Q: The target is a cyanophage baseplate Pam3 plug gp18 domain-containing protein from Bacillales: MGRVIEIKKNMIPYRFEIVLCSELFSFLVDYNAVSDSFSVDLYKDQELIVSGEQLVYGSPLFADFSDTRLPSVDLIPCDEANNETVVTWSNLSESVFLFVVEKDGAL

The starting binder is a nanobody: QVKLQESGGGLVQPGESLTLSCAVSVRYIGPYSMGWYRQAPGKQREMVASITIYGKTNYLDSVKGRFTVSRDNTKNTVKLQMNSLKPEDTAIYYCNAASIDIFTEEEYWGQGTQVTVSS

Structure prediction before any mutation:
Amino acid sequence: MGRVIEIKKNMIPYRFEIVLCSELFSFLVDYNAVSDSFSVDLYKDQELIVSGEQLVYGSPLFADFSDTRLPSVDLIPCDEANNETVVTWSNLSESVFLFVVEKDGAL
Amino acid sequence: QVKLQESGGGLVQPGESLTLSCAVSVRYIGPYSMGWYRQAPGKQREMVASITIYGKTNYLDSVKGRFTVSRDNTKNTVKLQMNSLKPEDTAIYYCNAASIDIFTEEEYWGQGTQVTVSS
Repeated sequence: MGRVIEIKKNMIPYRFEIVLCSELFSFLVDYNAVSDSFSVDLYKDQELIVSGEQLVYGSPLFADFSDTRLPSVDLIPCDEANNETVVTWSNLSESVFLFVVEKDGAL
Repeated sequence: QVKLQESGGGLVQPGESLTLSCAVSVRYIGPYSMGWYRQAPGKQREMVASITIYGKTNYLDSVKGRFTVSRDNTKNTVKLQMNSLKPEDTAIYYCNAASIDIFTEEEYWGQGTQVTVSS
């Protein structure tokens, strides 16, 4: 299993800082109980650069953005057993985790 | 090596207050995300409060408005002010220090301090 970002879903709205590829980011994680879905806001240098990015099973975060301030890694919500198809309250941080995947597979 | 030492736990009545303190044996706690976790008998350990390197605070919903976390980077201490304590707050409380760099995987825990709120 690769490295994962642990989401403290019981602390939502939940903020944390993390260094990804030597760059410091801040995240704000939120949850929508109507849709049973999670979202993130991404900050760099305390400036909001992405708002409301949904955690979508198997899809890298921020894939639709071309901003040089974005992390140089892929952040992908998925499960090791490949048994899930969606991200929900019940499975996040239980079977589904936010994996950190380097974009250059040569490493 | 990073060592964390909690203090300030004890037995109190409902509605009373306690202040937990965590002394951290490093030169500087600035690069660590600091947190307080608790574990009640038969339950999983849960984060109760955390404070980021930028001083932003997070709280579990059940303690929001009653608990306040703070850090003093000059004294290398983290405190948890617990007001309006309820029996459901009874647990062992742990101080936690975590590196914000995911690739270092540095995380340190104190031994815990018991907080008991009589029912």

How does it sit?

A: The structures and binding outcomes here are all predicted, not measured. Numbering runs sequentially along each chain. The binder's CDR2 lies against target Y14, R15, E17, L24 and Q46, while CDR3 meets target R3, I5 and the strand from E17 to V19. Framework Y37, M47 and L60 reach target K8, N10 and M11.

Q: Binder S50, in CDR2, just grazes target M11 and Y14. How would binding shift with S50L?

A: It is predicted to weaken sharply, and no reliable pose emerges. Leucine may need more room than this spot offers.

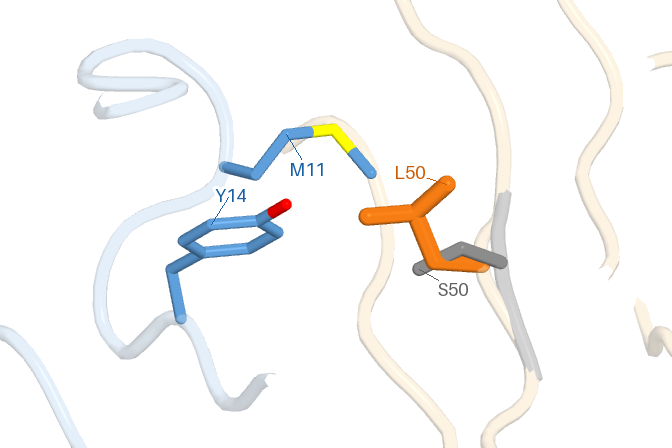
S50L overlaid on the earlier pose near target M11 and Y14, with the old side chain gray, the new one orange and target residues blue. Only one of the repeated predictions is pictured each time, with dashes for its possible hydrogen bonds; the text follows the consensus of the predictions, so the two can differ.

Q: Binder F103, in CDR3, rests against target R3. Would F103E tighten or loosen the grip?

A: Loosen it greatly, by prediction. The model cannot place the binder with confidence, so a negative charge near arginine is apparently not enough by itself.

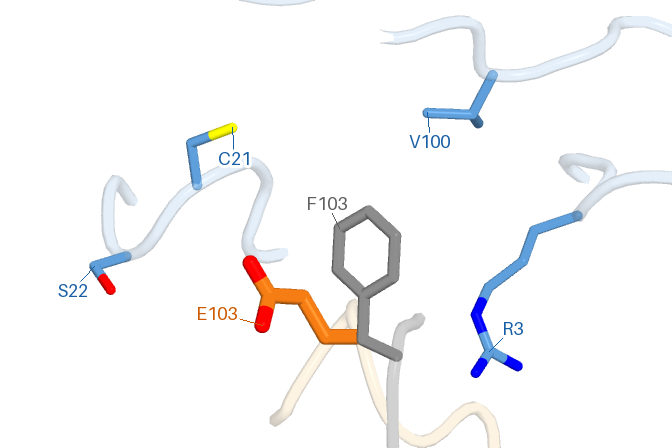
F103E overlaid on the earlier pose near target R3, C21, S22 and V100.

Q: F103D replaces that same ring beside target R3. Keep it or drop it?

A: Keep it; predicted binding improves, and this becomes the working design. D103 forms a salt bridge with target R3, while binder I102 gains a backbone hydrogen bond with target V19 and contact with L20. Aspartate is one carbon shorter than glutamate, which may let the charges pair while the loop settles against the strand.

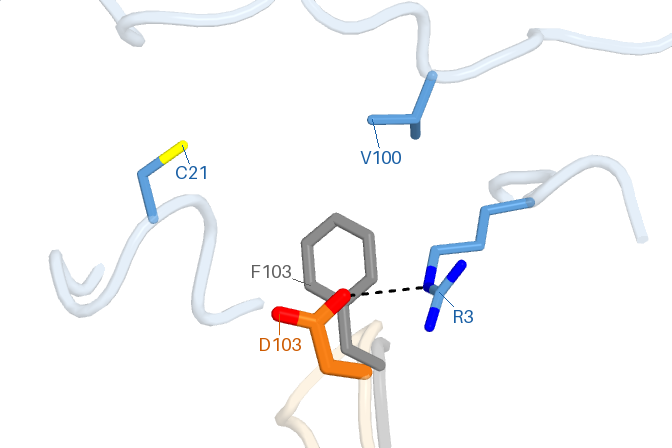
F103D with target R3, C21 and V100.

Q: How would you categorise D103Y, which replaces the acid paired with target R3?

A: Strongly affinity-reducing in the prediction, with no dependable pose. Tyrosine cannot make the salt bridge, though that hardly explains why it fails where the original phenylalanine docks.

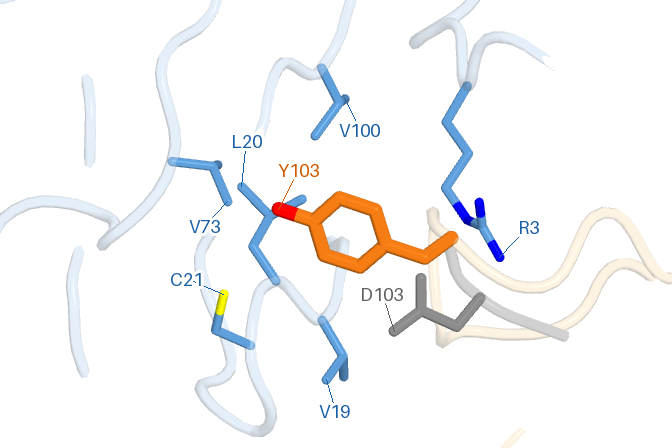
D103Y overlaid on the earlier pose near target R3, V19, L20, C21 and V100.

Q: Binder E105, in CDR3, has no lasting target contact in the working design. Is E105D an upgrade or a downgrade?

A: A sideways move for predicted binding, so E105 stays. Aspartate finds no stable partner either, so little is likely lost or gained.

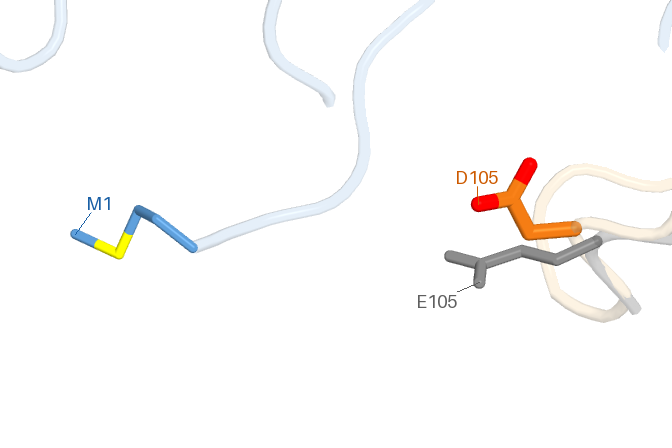
E105D with target M1.

Q: Binder Y54, in CDR2, lies against target E17 and L24. Would Y54W hurt binding?

A: Yes, it is predicted to hurt badly, leaving the binder's placement uncertain. Tryptophan's larger double ring may not fit the surface that tyrosine covers.

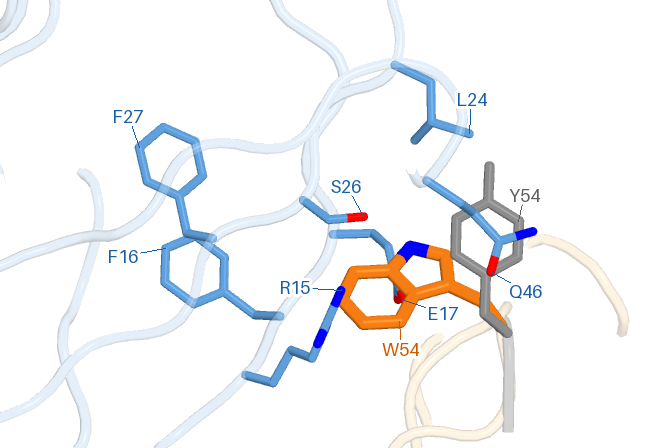
Y54W overlaid on the earlier pose near target R15, E17, L24 and Q46.

Q: Binder I100, in CDR3, touches target E17 and V19 and shares a backbone hydrogen bond with V19. What would I100P do?

A: Predicted binding falls steeply, with no convincing pose. Proline lacks an amide hydrogen and restricts the backbone, so it probably disrupts pairing with the target strand.

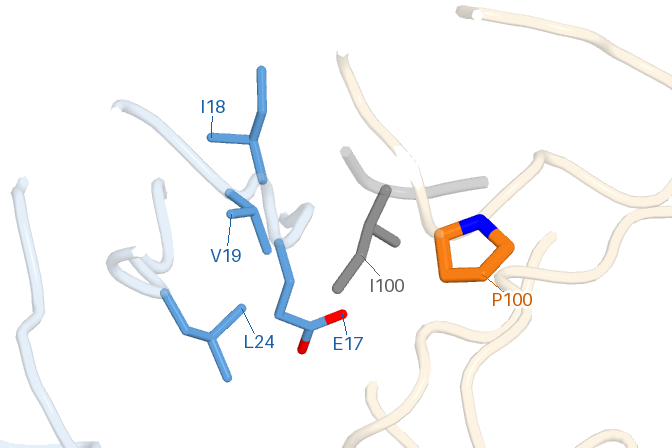
I100P overlaid on the earlier pose near target E17, I18, V19 and L24.

Q: Binder I102, in CDR3, contacts target R3, I18 and L20, and bonds to V19 through its backbone. Would I102M tighten or loosen the hold?

A: It is expected to loosen it severely, and no trustworthy complex forms. Methionine is also hydrophobic, but may be too flexible to anchor the loop.

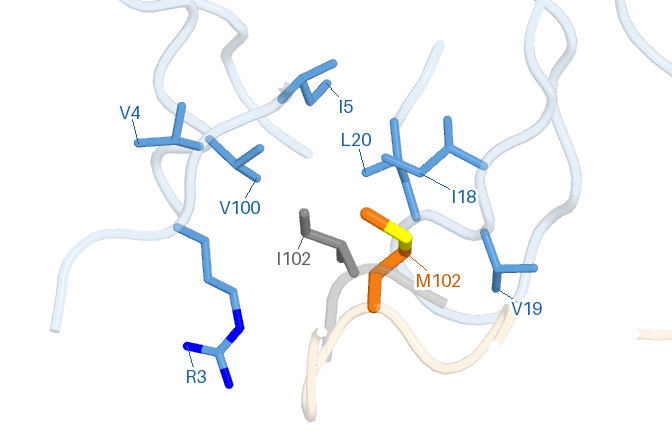
I102M overlaid on the earlier pose near target R3, I18, V19 and L20.

Q: Binder T52, in CDR2, sits against target E17 and hydrogen-bonds to it. Would you keep T52M?

A: Drop it; predicted binding suffers heavily, and the pose becomes unreliable. Losing the hydroxyl and adding length probably spoils a close polar fit.

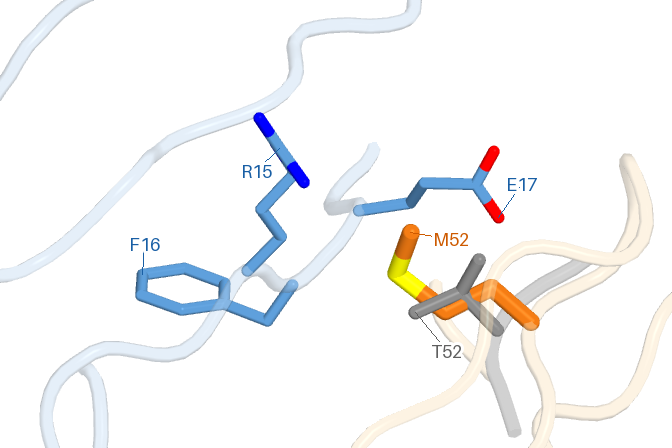
T52M with target R15, F16 and E17.

Q: Back at binder I102, beside target R3, I18 and L20, which category fits I102F?

A: Affinity-enhancing, as modelled, and it joins the working design. F102 keeps those contacts and the backbone bond with target V19, and also reaches target V4, I5 and V100. A broad, rigid ring seems to fill this largely hydrophobic patch better than isoleucine or methionine.

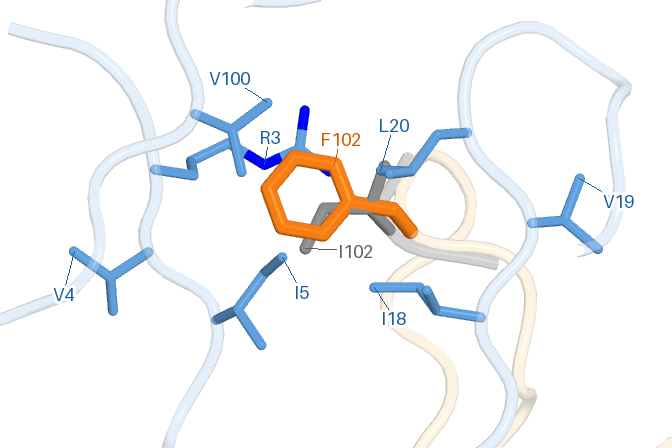
I102F with target R3, V4, I5, I18, V19, L20 and V100.

Q: Binder D103 still forms its salt bridge with target R3. Is D103H an upgrade or a downgrade?

A: A large predicted downgrade, without a credible pose. Histidine is bulkier and mostly neutral, so it probably cannot stand in for the compact acid.

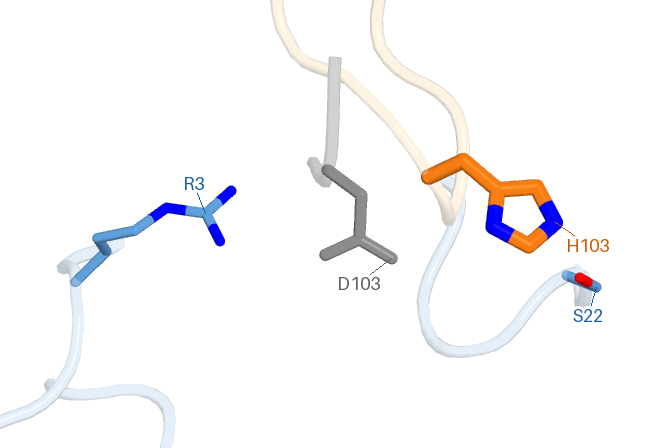
D103H overlaid on the earlier pose near target R3 and S22.

Q: Binder K56, in CDR2, lies along target R15. Would K56F hurt?

A: No, it is predicted to help, and the working design takes it on. F56 still contacts target R15, though binder N58 loses touch with target M11. The mutation plausibly removes repulsion between positive charges and offers arginine an aromatic face.

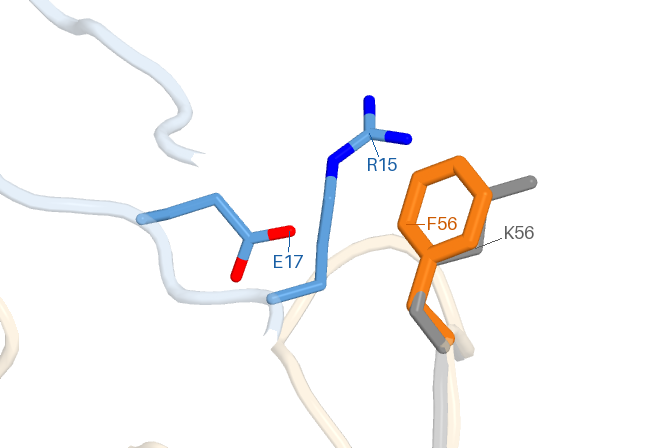
K56F with target R15 and E17.

Q: Binder F102 covers the patch including target V4, I5 and I18, and its backbone now also bonds to R3. How would binding shift with F102Y?

A: It is predicted to weaken. Y102 adds a hydrogen bond to target R3's backbone but loses contact with V4 and I5. The polar hydroxyl may shift the ring, costing more in packing than the bond repays.

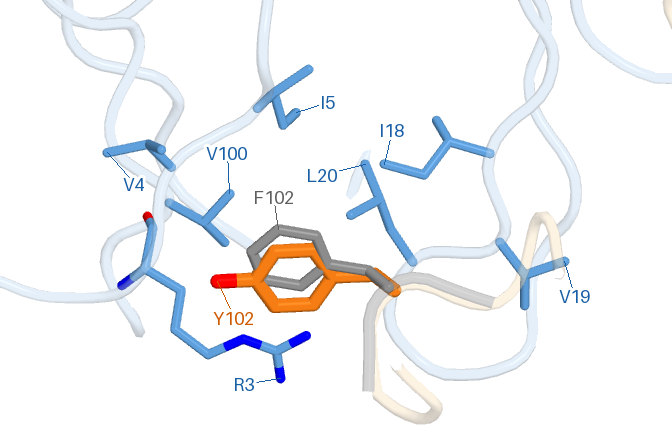
F102Y with target R3, V4, I5, I18, V19, L20 and V100.

Q: Binder D101, in CDR3, leans on target V19. Would D101V tighten or loosen the grip?

A: Loosen it greatly, the prediction says. Valine still touches target V19, but binder Y37 loses its hydrogen bond to target K8, and binder F102 and E105 lose their backbone bond and salt bridge to target R3. Aspartate may help hold the loop in shape.

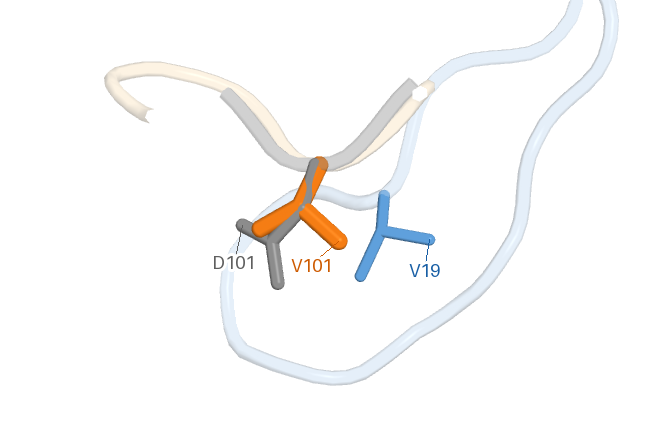
D101V with target V19.

Q: In the present working design, binder E105 touches target R3 and forms a salt bridge with it. Keep or drop E105D here?

A: Either way; predicted binding is about the same, and E105 stays. The shorter acid has no persistent target contact, suggesting this bridge adds little.

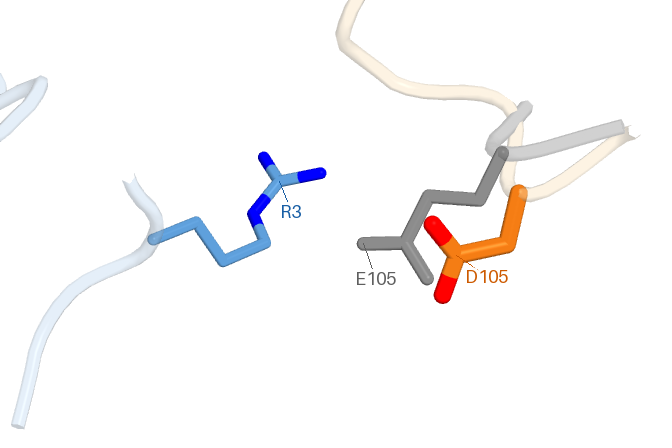
E105D with target R3.

Q: Binder F56 rests on target R15. How would you categorise F56L?

A: Affinity-reducing, by prediction, so F56 stays. Leucine still touches target R15 and is also uncharged, which suggests the ring itself matters, perhaps through a cation–π interaction.

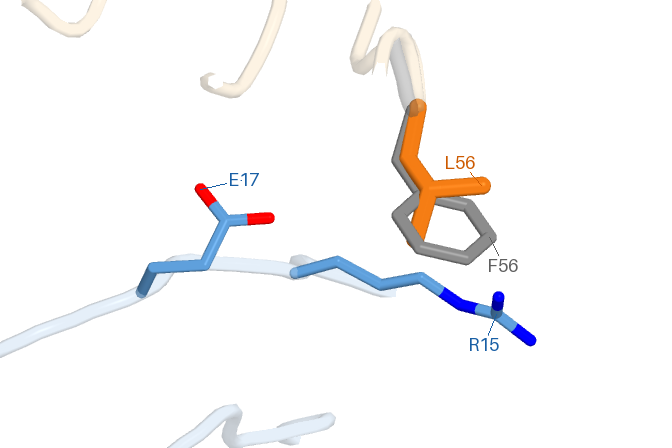
F56L with target R15 and E17.

Q: E105Q removes the binder charge paired with target R3. Upgrade or downgrade?

A: Neither, as computed, and the working design is unchanged. Q105 only brushes target R3 and V4. The charge seems dispensable, perhaps because binder D103 already pairs with that arginine.

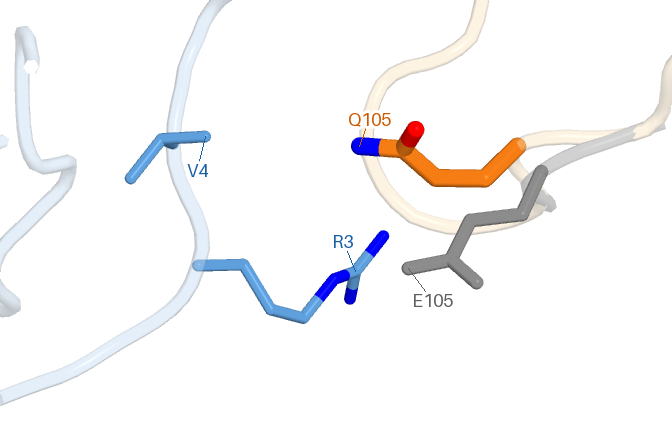
E105Q with target R3 and V4.

Q: Which design comes out best?

A: The one carrying K56F/I102F/F103D, which has a confidently modelled interface and is predicted to bind far better than the start: QVKLQESGGGLVQPGESLTLSCAVSVRYIGPYSMGWYRQAPGKQREMVASITIYGFTNYLDSVKGRFTVSRDNTKNTVKLQMNSLKPEDTAIYYCNAASIDFDTEEEYWGQGTQVTVSS

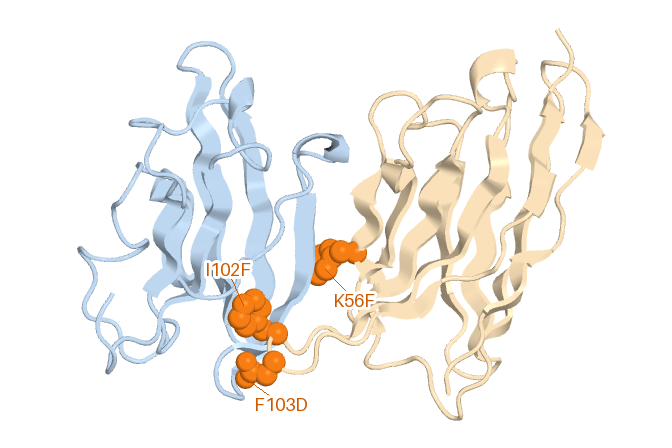
The final complex, with the target pale blue, the binder pale orange and side chains that differ from the start as orange spheres.

Q: What does this target want from a binder?

A: The predictions favor a CDR3 whose backbone pairs with target V19 through positions 100 and 102. They favor phenylalanine at 102 for the hydrophobic patch around target I5, I18 and L20, aspartate at 103 for target R3, and aspartate retained at 101. In CDR2, they favor an aromatic ring at 56 against target R15, with small S50, hydrogen-bonding T52 and Y54 left in place. Position 105 tolerates aspartate or glutamine.

They disfavor extra bulk at 50, 52 and 54, leucine at 56, proline at 100, valine at 101, methionine or tyrosine at 102, and glutamate, tyrosine or histidine at 103. Even similar side chains fare very differently here, so shape appears to count as much as chemical class.